# Shaping a minibinder against a bacterial SH3b domain

The binder covers a mixed surface on its target, a bacterial SH3b domain-containing protein. One part is an acidic loop. Another is a helix that displays a phenylalanine and a tryptophan, with a loop arginine nearby.

Target sequence: MSRTIAASMLAICLAVPSLARAEADGPDSWAVTGVAGNDVLNIRAQPNATARIVGVIPPDGRDLANLGCTGIPSFAQWEQMSERARRAAGANRWCRIRYRDTEGWVRGKFLAEGS

Starting binder, 70 residues: SEAEERRRARMASMVQRKFIKKLEQSKEPKARVFEKNREVILSYAVRRFTFSEEVVREAVERIIEALLAQ

This is the structural model for those sequences.
């Protein structure tokens, strides 16, 4: 009888810390920006421009879930960067997103704050 | 919304921590340190958190005001 109580408490602890994802920096969702009306935003399997395309998003795409970005310089690095380099760093990062039922990577330059 | 408030709180916390670090590393008065570093911290927060410049500026100004009152 006493063992079931201990197992339940252990399972709760394991479920919360082990499986929880850290909340991503930035907004809950993105909107697509900077994509021409006759083009699409590619969703890639890996965070690079040569990775396999796994989906597309229209130029007016919205509700892209923010699953986290890579390539963000530290504040110390940011302080040493020129204004040109700072603008490029934001544009060159890759962000993991989910659009409808497709999850993958897009360039950060094509993302703006969602509402 | 509560989710948006939490995201803004995370941004505010990061900004405050960077200002506090700058204060600890400097011999200058608090107001001078914040004036010198306001724009670089603002630009970083805008890029890191991808909030509008207005949202970030408001948060930075509130943090500066609170720290100067101490």
């Amino acid at each position: 009888m006493s063992r079931t109580i201990a197992a339940s408490m252990l399972a709760i602890c394991l479920a919360v810390p082990s499986l929880a994802r850290a909340e991503a920096d930035g907004p809950d969702s993105w909107a697509v920006t900077g994509v021409a009306g006759n083009d699409v935003l590619n969703i890639r399997a890996q965070p690079n421009a040569t990775a396999r395309i796994v989906g597309v998003i229209p130029p007016d795409g919205r509700d892209l879930a923010n699953l986290g970005c890579t390539g963000i310089p530290s504040f110390a690095q940011w302080e040493q960067m020129s204004e040109r380099a700072r603008r490029a760093a934001g544009a060159n990062r890759w962000c993991r997103i989910r659009y409808r039922d497709t999850e993958g990577w897009v360039r950060g330059k094509f993302l703006a704050e969602g509402s | 919304s509560e989710a948006e408030e939490r995201r803004r709180a995370r941004m505010a916390s990061m900004v405050q921590r960077k200002f506090i670090k700058k204060l600890e590393q400097s011999k200058e008065p608090k107001a001078r340190v914040f004036e010198k570093n306001r724009e670089v911290i603002l630009s970083y927060a805008v890029r890191r958190f991808t909030f509008s410049e207005e949202v970030v500026r408001e948060a930075v100004e509130r943090i500066i005001e609170a720290l100067l009152a101490q």

At the outset, the binder's first helix places Arg7 and Arg10 against the acidic loop, and Lys18 and Lys22 against the target helix. Its second helix sets Val40, Ile41, Ser43, Tyr44 and Arg47 around target Phe75 and Trp78, and pairs Arg48 with target Asp25.

All structures, gains and losses described here are computed, not measured. Each step mutates the reference, meaning the best design so far, and is compared with it.

## Step 1: Tyr44Thr and Phe49Asn

Tyr44Thr and Phe49Asn, both in the second helix, come out behind in the prediction. In the reference, Tyr44 hydrogen-bonds to the backbone of target Pro73 and lies against target Ser74, Phe75 and Trp78, while Phe49 only grazes the acidic loop. The variant cannot be placed reliably on the target. Threonine is probably too short to replace the tyrosine ring, although either mutation could be responsible.

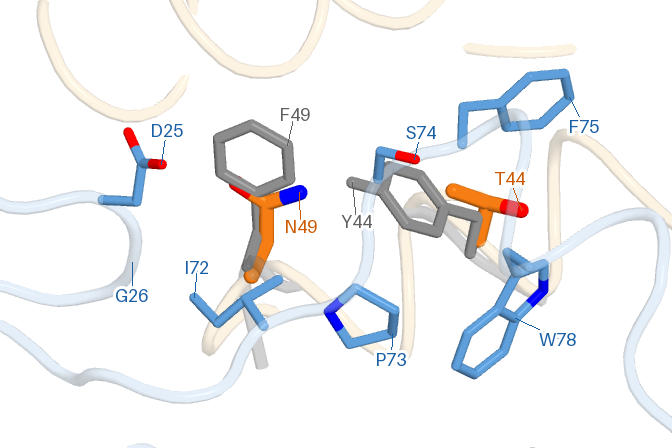
Tyr44Thr and Phe49Asn overlaid on the reference pose, with old side chains gray, new ones orange, and target residues, including Asp25, Phe75 and Trp78, blue. Throughout, dashed lines are the polar contacts of just the one model drawn; the text goes by what most predictions agree on, which may be fewer bonds.

## Step 2: Tyr44Leu and Thr50Val

Combining Tyr44Leu with Thr50Val gives a predicted loss. Leucine is hydrophobic but cannot make tyrosine's side-chain hydrogen bond. Valine removes the hydroxyl from Thr50, a loop residue resting on target Trp30. No dependable binding arrangement emerges, so the new contacts are unknown, and the starting design remains the reference.

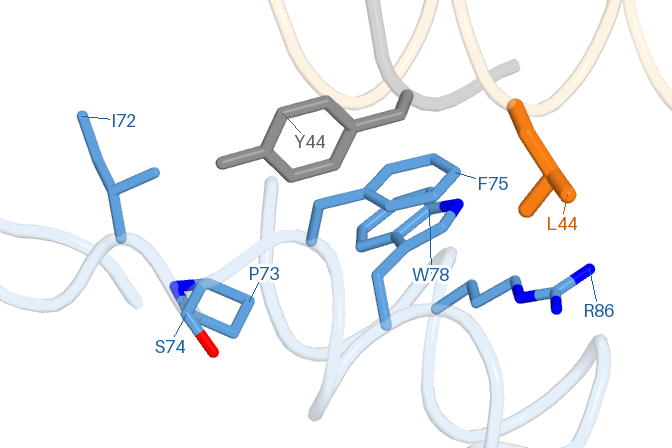
Tyr44Leu overlaid on the reference pose beside target Pro73, Phe75 and Trp78.

## Step 3: Arg47Glu

Arg47Glu, in the second helix, is predicted to boost binding. Both residues lie against target Trp78 and hydrogen-bond through their backbone to target Arg93, but glutamate adds a salt bridge to that arginine. Replacing a like charge with an opposite one plausibly explains the gain. Binder Tyr44 also acquires a hydrogen bond to the backbone of target Phe75. Glu47 is carried forward.

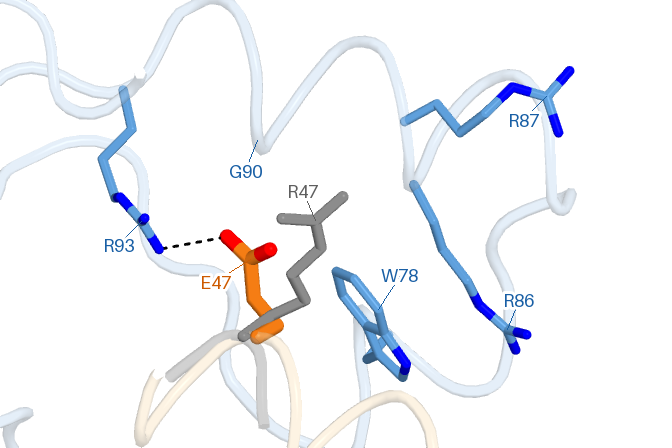
Arg47Glu with target Trp78, Arg86 and Arg93.

## Step 4: Glu4Asn and Arg7Phe

With Glu4Asn and Arg7Phe in the first helix, the design scores far below the reference. Glu4 sits near the like charge of target Glu113, so neutralizing it might seem useful. Arg7, however, forms a salt bridge with that same glutamate and rests on target Gly26 and Pro27. Losing this charge pair may outweigh any relief, but the variant's placement is too uncertain to tell.

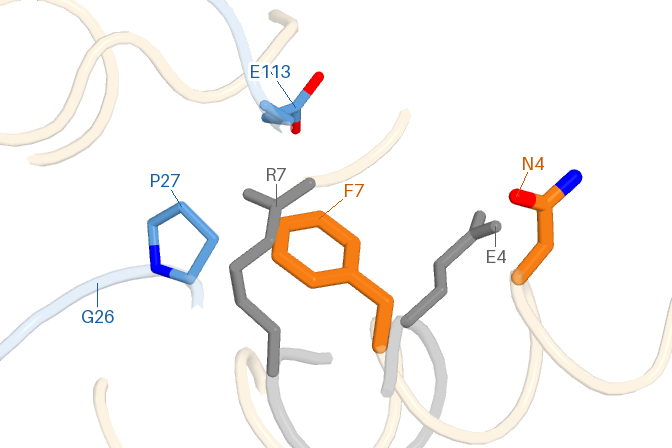
Glu4Asn and Arg7Phe with target Gly26, Pro27 and Glu113.

## Step 5: Arg7Met and Ile41Ser

Arg7Met and Ile41Ser are predicted to destabilize the complex greatly. Methionine lies along target Ala24, Asp25 and Gly26, without the salt bridge to target Glu113. In the second helix, the small, polar serine hardly reaches target Phe75, against which isoleucine fits closely. New contacts elsewhere, including hydrogen bonds to target Asp28, apparently fail to compensate, and the cost cannot be divided between the two mutations.

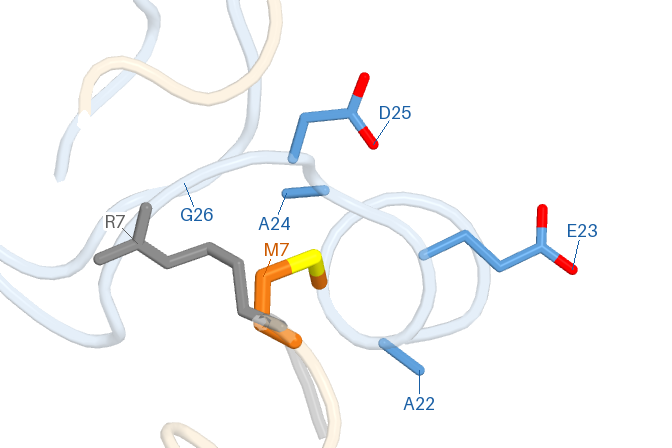
Arg7Met near target Ala24, Asp25 and Gly26, with the old binder overlaid on the new pose.

## Step 6: Arg48Asp

Arg48Asp, in the second helix, brings a large predicted loss. Arginine forms a salt bridge with target Asp25 and leans on target Ile72. The variant has no trustworthy pose, but the chemistry suggests a cause: aspartate is much shorter and offers a negative charge to an already acidic loop.

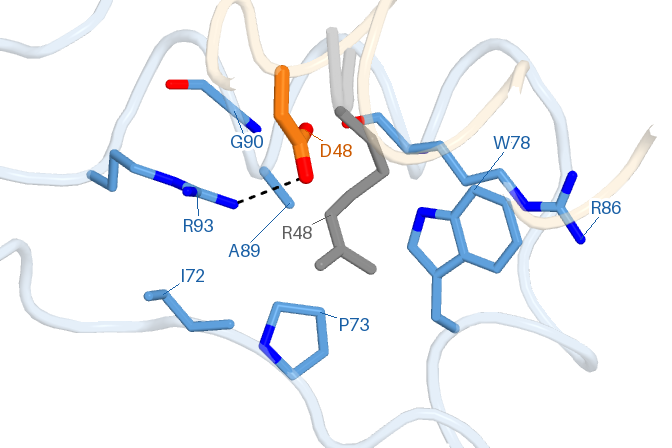
Arg48Asp with target Ile72, Trp78 and Arg93.

## Step 7: Arg7Phe and Tyr44Ser

Arg7Phe with Tyr44Ser comes out far behind in the prediction. The pair removes both the charge that meets target Glu113 and the ring that lies against target Phe75 and Trp78. This probably weakens the hold of both helices, although it is unclear where the variant would sit.

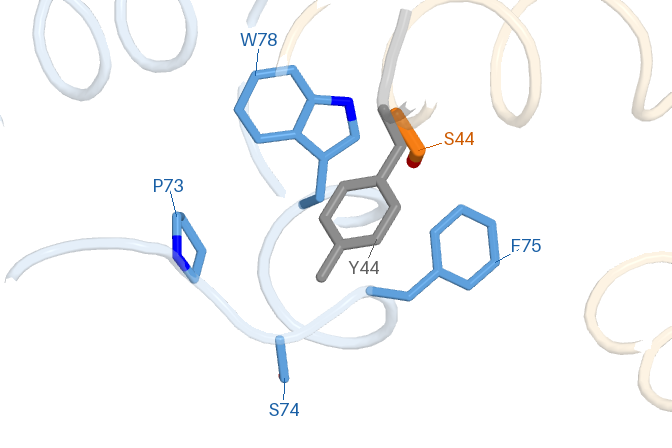
Tyr44Ser overlaid on the reference pose beside target Pro73, Ser74, Phe75 and Trp78.

## Step 8: Lys18Glu and Glu47Tyr

Lys18Glu and Glu47Tyr together score far above the reference. Position 18, in the first helix, stays against target Phe75 despite its reversed charge. Position 47 gives up its salt bridge, but tyrosine spreads across target Ile72, Pro73, Trp78, Ala89 and Arg93 and hydrogen-bonds to the backbone of target Gly71. Binder Tyr44 also settles against target Pro73.

The broad packing suggests that a ring fills space that glutamate leaves open, though a contribution from Glu18 cannot be excluded. Both mutations enter the reference.

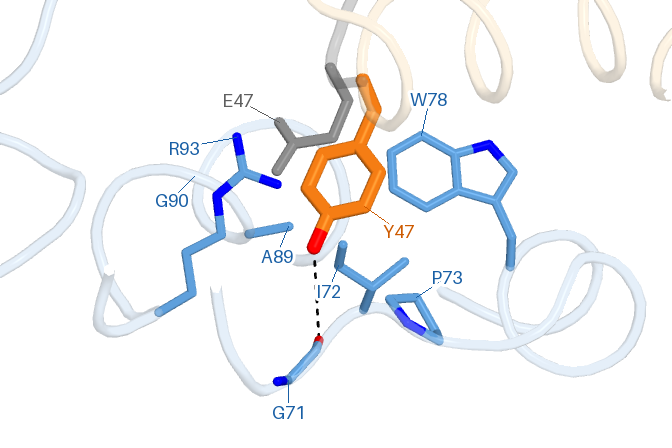
Glu47Tyr among target Gly71, Ile72, Pro73, Trp78, Ala89 and Arg93.

## Step 9: Phe49His

Phe49His, at the end of the second helix, is predicted to diminish binding. In the current reference, phenylalanine rests on target Asp25, whereas histidine only brushes that loop. Binder Arg7 also loses a hydrogen bond to the backbone of target Gly26, although Tyr47 gains contact with target Gly90. The smaller, more polar ring seems to support the acidic loop less well.

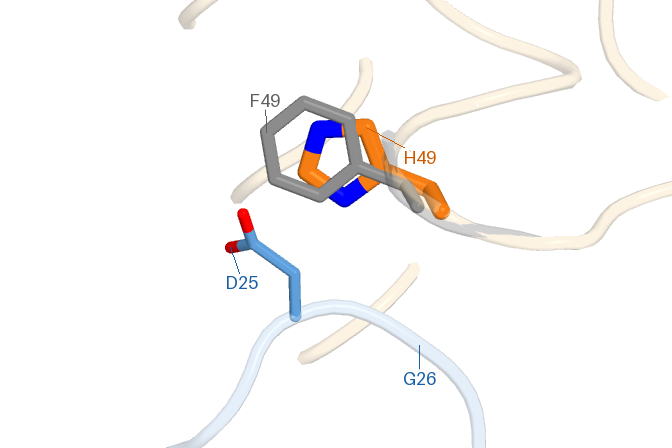
Phe49His beside target Asp25 and Gly26.

## Step 10: Ser1Arg and Phe49Asn

The variant carrying Ser1Arg and Phe49Asn scores below the reference. At the binder's N-terminus, serine hydrogen-bonds to target Asp28, while arginine finds no lasting partner. Asn49 gives up the packing against target Asp25 and merely skims target Gly26. This agrees with a preference for phenylalanine at position 49, but either mutation may contribute.

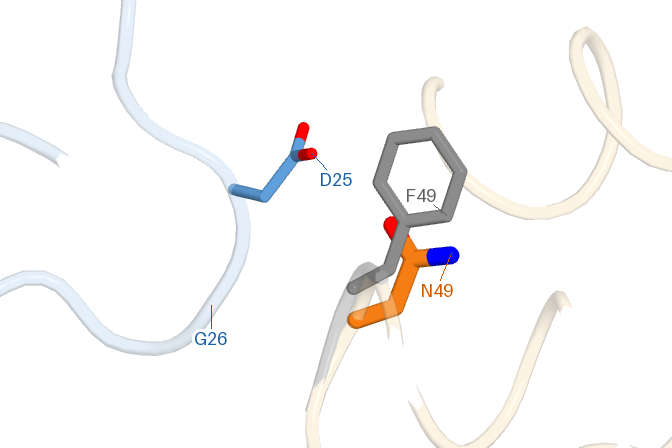
Phe49Asn beside target Asp25 and Gly26.

## Step 11: Arg48Lys

Arg48Lys is predicted to diminish binding sharply. Lysine preserves the salt bridge with target Asp25 but loses arginine's packing against that residue and target Ile72. Positive charge alone therefore appears insufficient. Arginine's longer reach and flat guanidinium group probably let it pair with the acid and cover the neighboring surface at once.

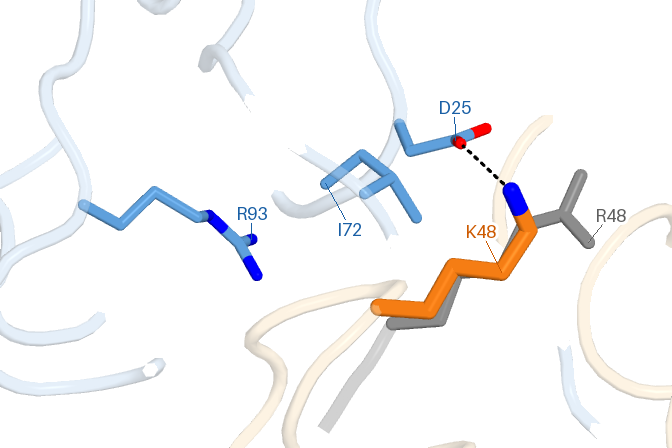
Arg48Lys with target Asp25, Ile72 and Arg93.

## Step 12: Asn37Phe and Ile41Val

Asn37Phe and Ile41Val, both in the second helix, come out ahead in the prediction. Asn37 has no persistent contact, and phenylalanine only just reaches target Glu79. Valine keeps isoleucine's contact with target Phe75. Elsewhere, binder Tyr47 gains packing against target Gly90 and a backbone hydrogen bond to target Arg93, while Arg7 loses its hydrogen bond to target Gly26.

The contacts at the mutated sites do not explain the gain, which may reflect a small shift in how the helix sits. Both mutations are kept.

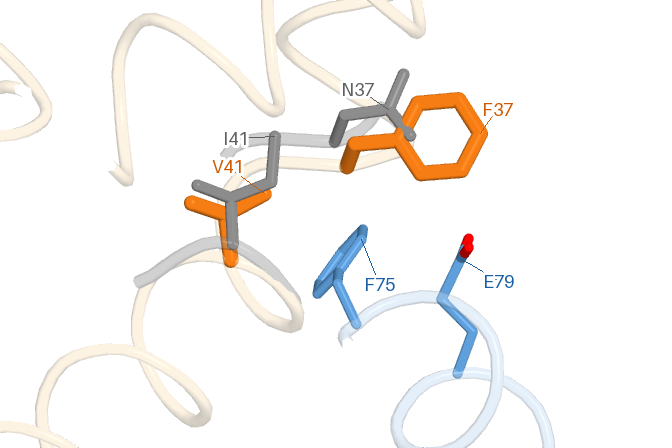
Asn37Phe and Ile41Val with target Phe75 and Glu79.

## Step 13: Tyr47Trp

Tyr47Trp produces a large predicted loss. Tryptophan still meets target Ile72, Pro73, Trp78 and Ala89, but loses the contacts with target Gly90 and Arg93. In addition, binder Tyr44 loses its hydrogen bond to target Phe75, and Thr50 leaves target Trp30. These wider changes suggest that the bulkier ring fits only by disturbing its neighbors.

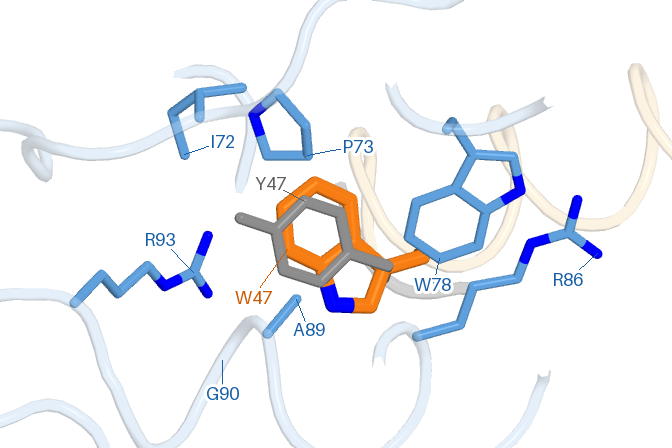
Tyr47Trp among target Ile72, Pro73, Trp78, Ala89, Gly90 and Arg93.

## Step 14: Tyr44His

Tyr44His scores far below the reference. Histidine retains the packing against target Ser74, Phe75 and Trp78 and the hydrogen bond to the backbone of target Pro73, but lacks the one to target Phe75. As a lone mutation, it shows directly that the prediction is sensitive to this position. Tyrosine's longer reach and larger nonpolar face may both matter, since the change in contacts is modest for so large an effect.

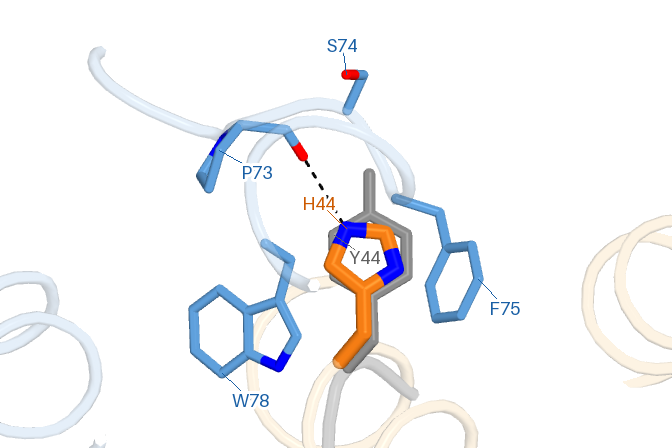
Tyr44His against target Pro73, Ser74, Phe75 and Trp78.

## Step 15: Arg6Asn and Tyr44Met

Together, Arg6Asn and Tyr44Met are predicted to destabilize the complex severely. In the first helix, Arg6 forms a salt bridge with target Glu23, whereas asparagine makes no regular contact. Methionine fits against target Pro73, Phe75 and Trp78 but supplies none of tyrosine's hydrogen bonds to the backbone. Hydrophobic contact alone seems inadequate here, though the lost salt bridge may share the responsibility.

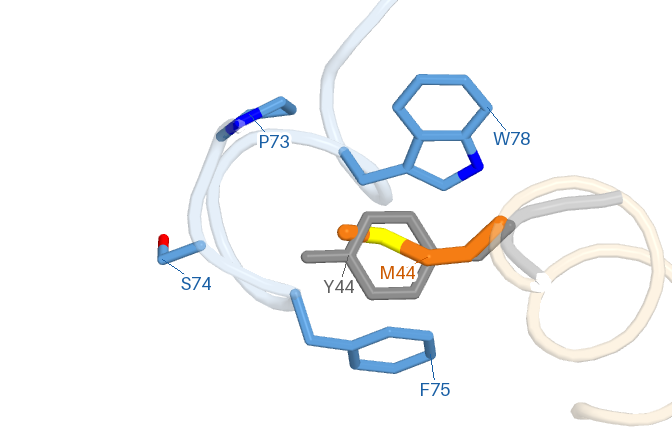
Tyr44Met against target Pro73, Ser74, Phe75 and Trp78.

## Step 16: Arg7Tyr and Glu18Gln

Arg7Tyr and Glu18Gln leave the design far behind in the prediction. Tyrosine keeps the contacts with target Gly26 and Pro27, and glutamine stays against target Phe75. However, the salt bridge to target Glu113 disappears, as do the hydrogen bonds from binder Arg10 to target Ala24 and from binder Tyr47 to target Arg93. With packing preserved at both sites, lost polar interactions are a likely cause, but neither mutation is tested alone.

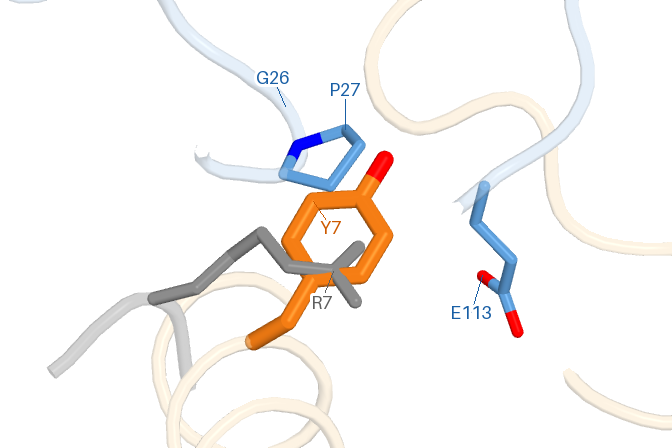
Arg7Tyr with target Gly26, Pro27 and Glu113.

## Step 17: Tyr47Asn

Tyr47Asn results in a predicted loss. Asparagine touches target Trp78 and hydrogen-bonds to target Arg93 through both backbone and side chain, but no longer covers target Ile72, Pro73, Ala89 or Gly90. Binder Tyr44 also loses its hydrogen bond to target Phe75. An added polar contact apparently cannot replace the ring's packing. The penalty is smaller than with tryptophan, perhaps because asparagine stays engaged with target Arg93.

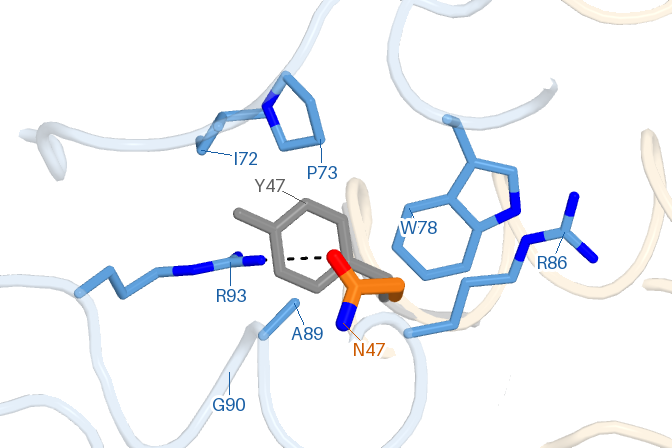
Tyr47Asn among target Ile72, Pro73, Trp78, Ala89 and Arg93.

## The final design and what the target wants

The best design is the reference established in step 12. It carries Lys18Glu, Asn37Phe, Ile41Val and Arg47Tyr, scores far above the starting design, and has a confidently predicted interface.

Final binder: SEAEERRRARMASMVQREFIKKLEQSKEPKARVFEKFREVVLSYAVYRFTFSEEVVREAVERIIEALLAQ

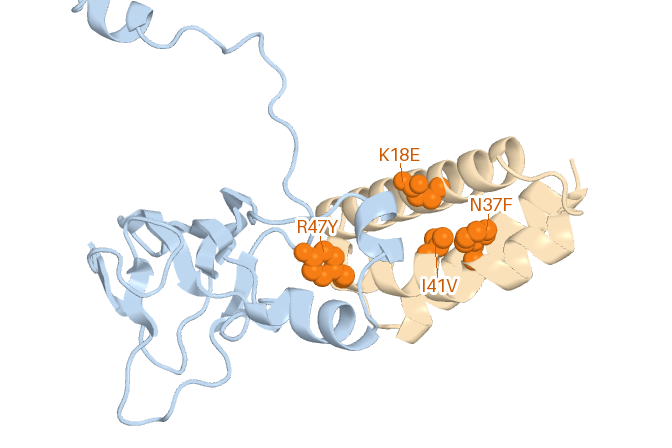
The final complex, with the target pale blue, the binder pale orange, and side chains that differ from the start as orange spheres.

The predictions favor an interface centered on binder positions 44, 47 and 48. At 44, they prefer tyrosine, which combines packing against target Phe75 and Trp78 with hydrogen bonds to the target backbone. At 47, glutamate improves on arginine beside target Arg93, but tyrosine appears to fit best, covering more than asparagine without the bulk of tryptophan. At 48, they prefer arginine, which both pairs with target Asp25 and lies against target Ile72.

Around this center, the favored design keeps hydrophobic residues at 40 and 41 against target Phe75, and phenylalanine at 49 against the acidic loop. Binder Arg6 and Arg10 pair with target Glu23, Arg7 with target Glu113, and Lys22 with target Glu79. The evidence for Arg6, Arg7, Glu18, Phe37 and Val41 comes only from paired mutations, and positions 10, 22 and 40 are untested.

The predictions argue against removing the positive charges that face the target's acids, shrinking either tyrosine, enlarging the one at 47, or making position 49 polar. Even conservative exchanges deserve caution at the center: Tyr44His, Tyr47Trp and Arg48Lys each preserve aromatic character or charge, yet each brings a large predicted loss.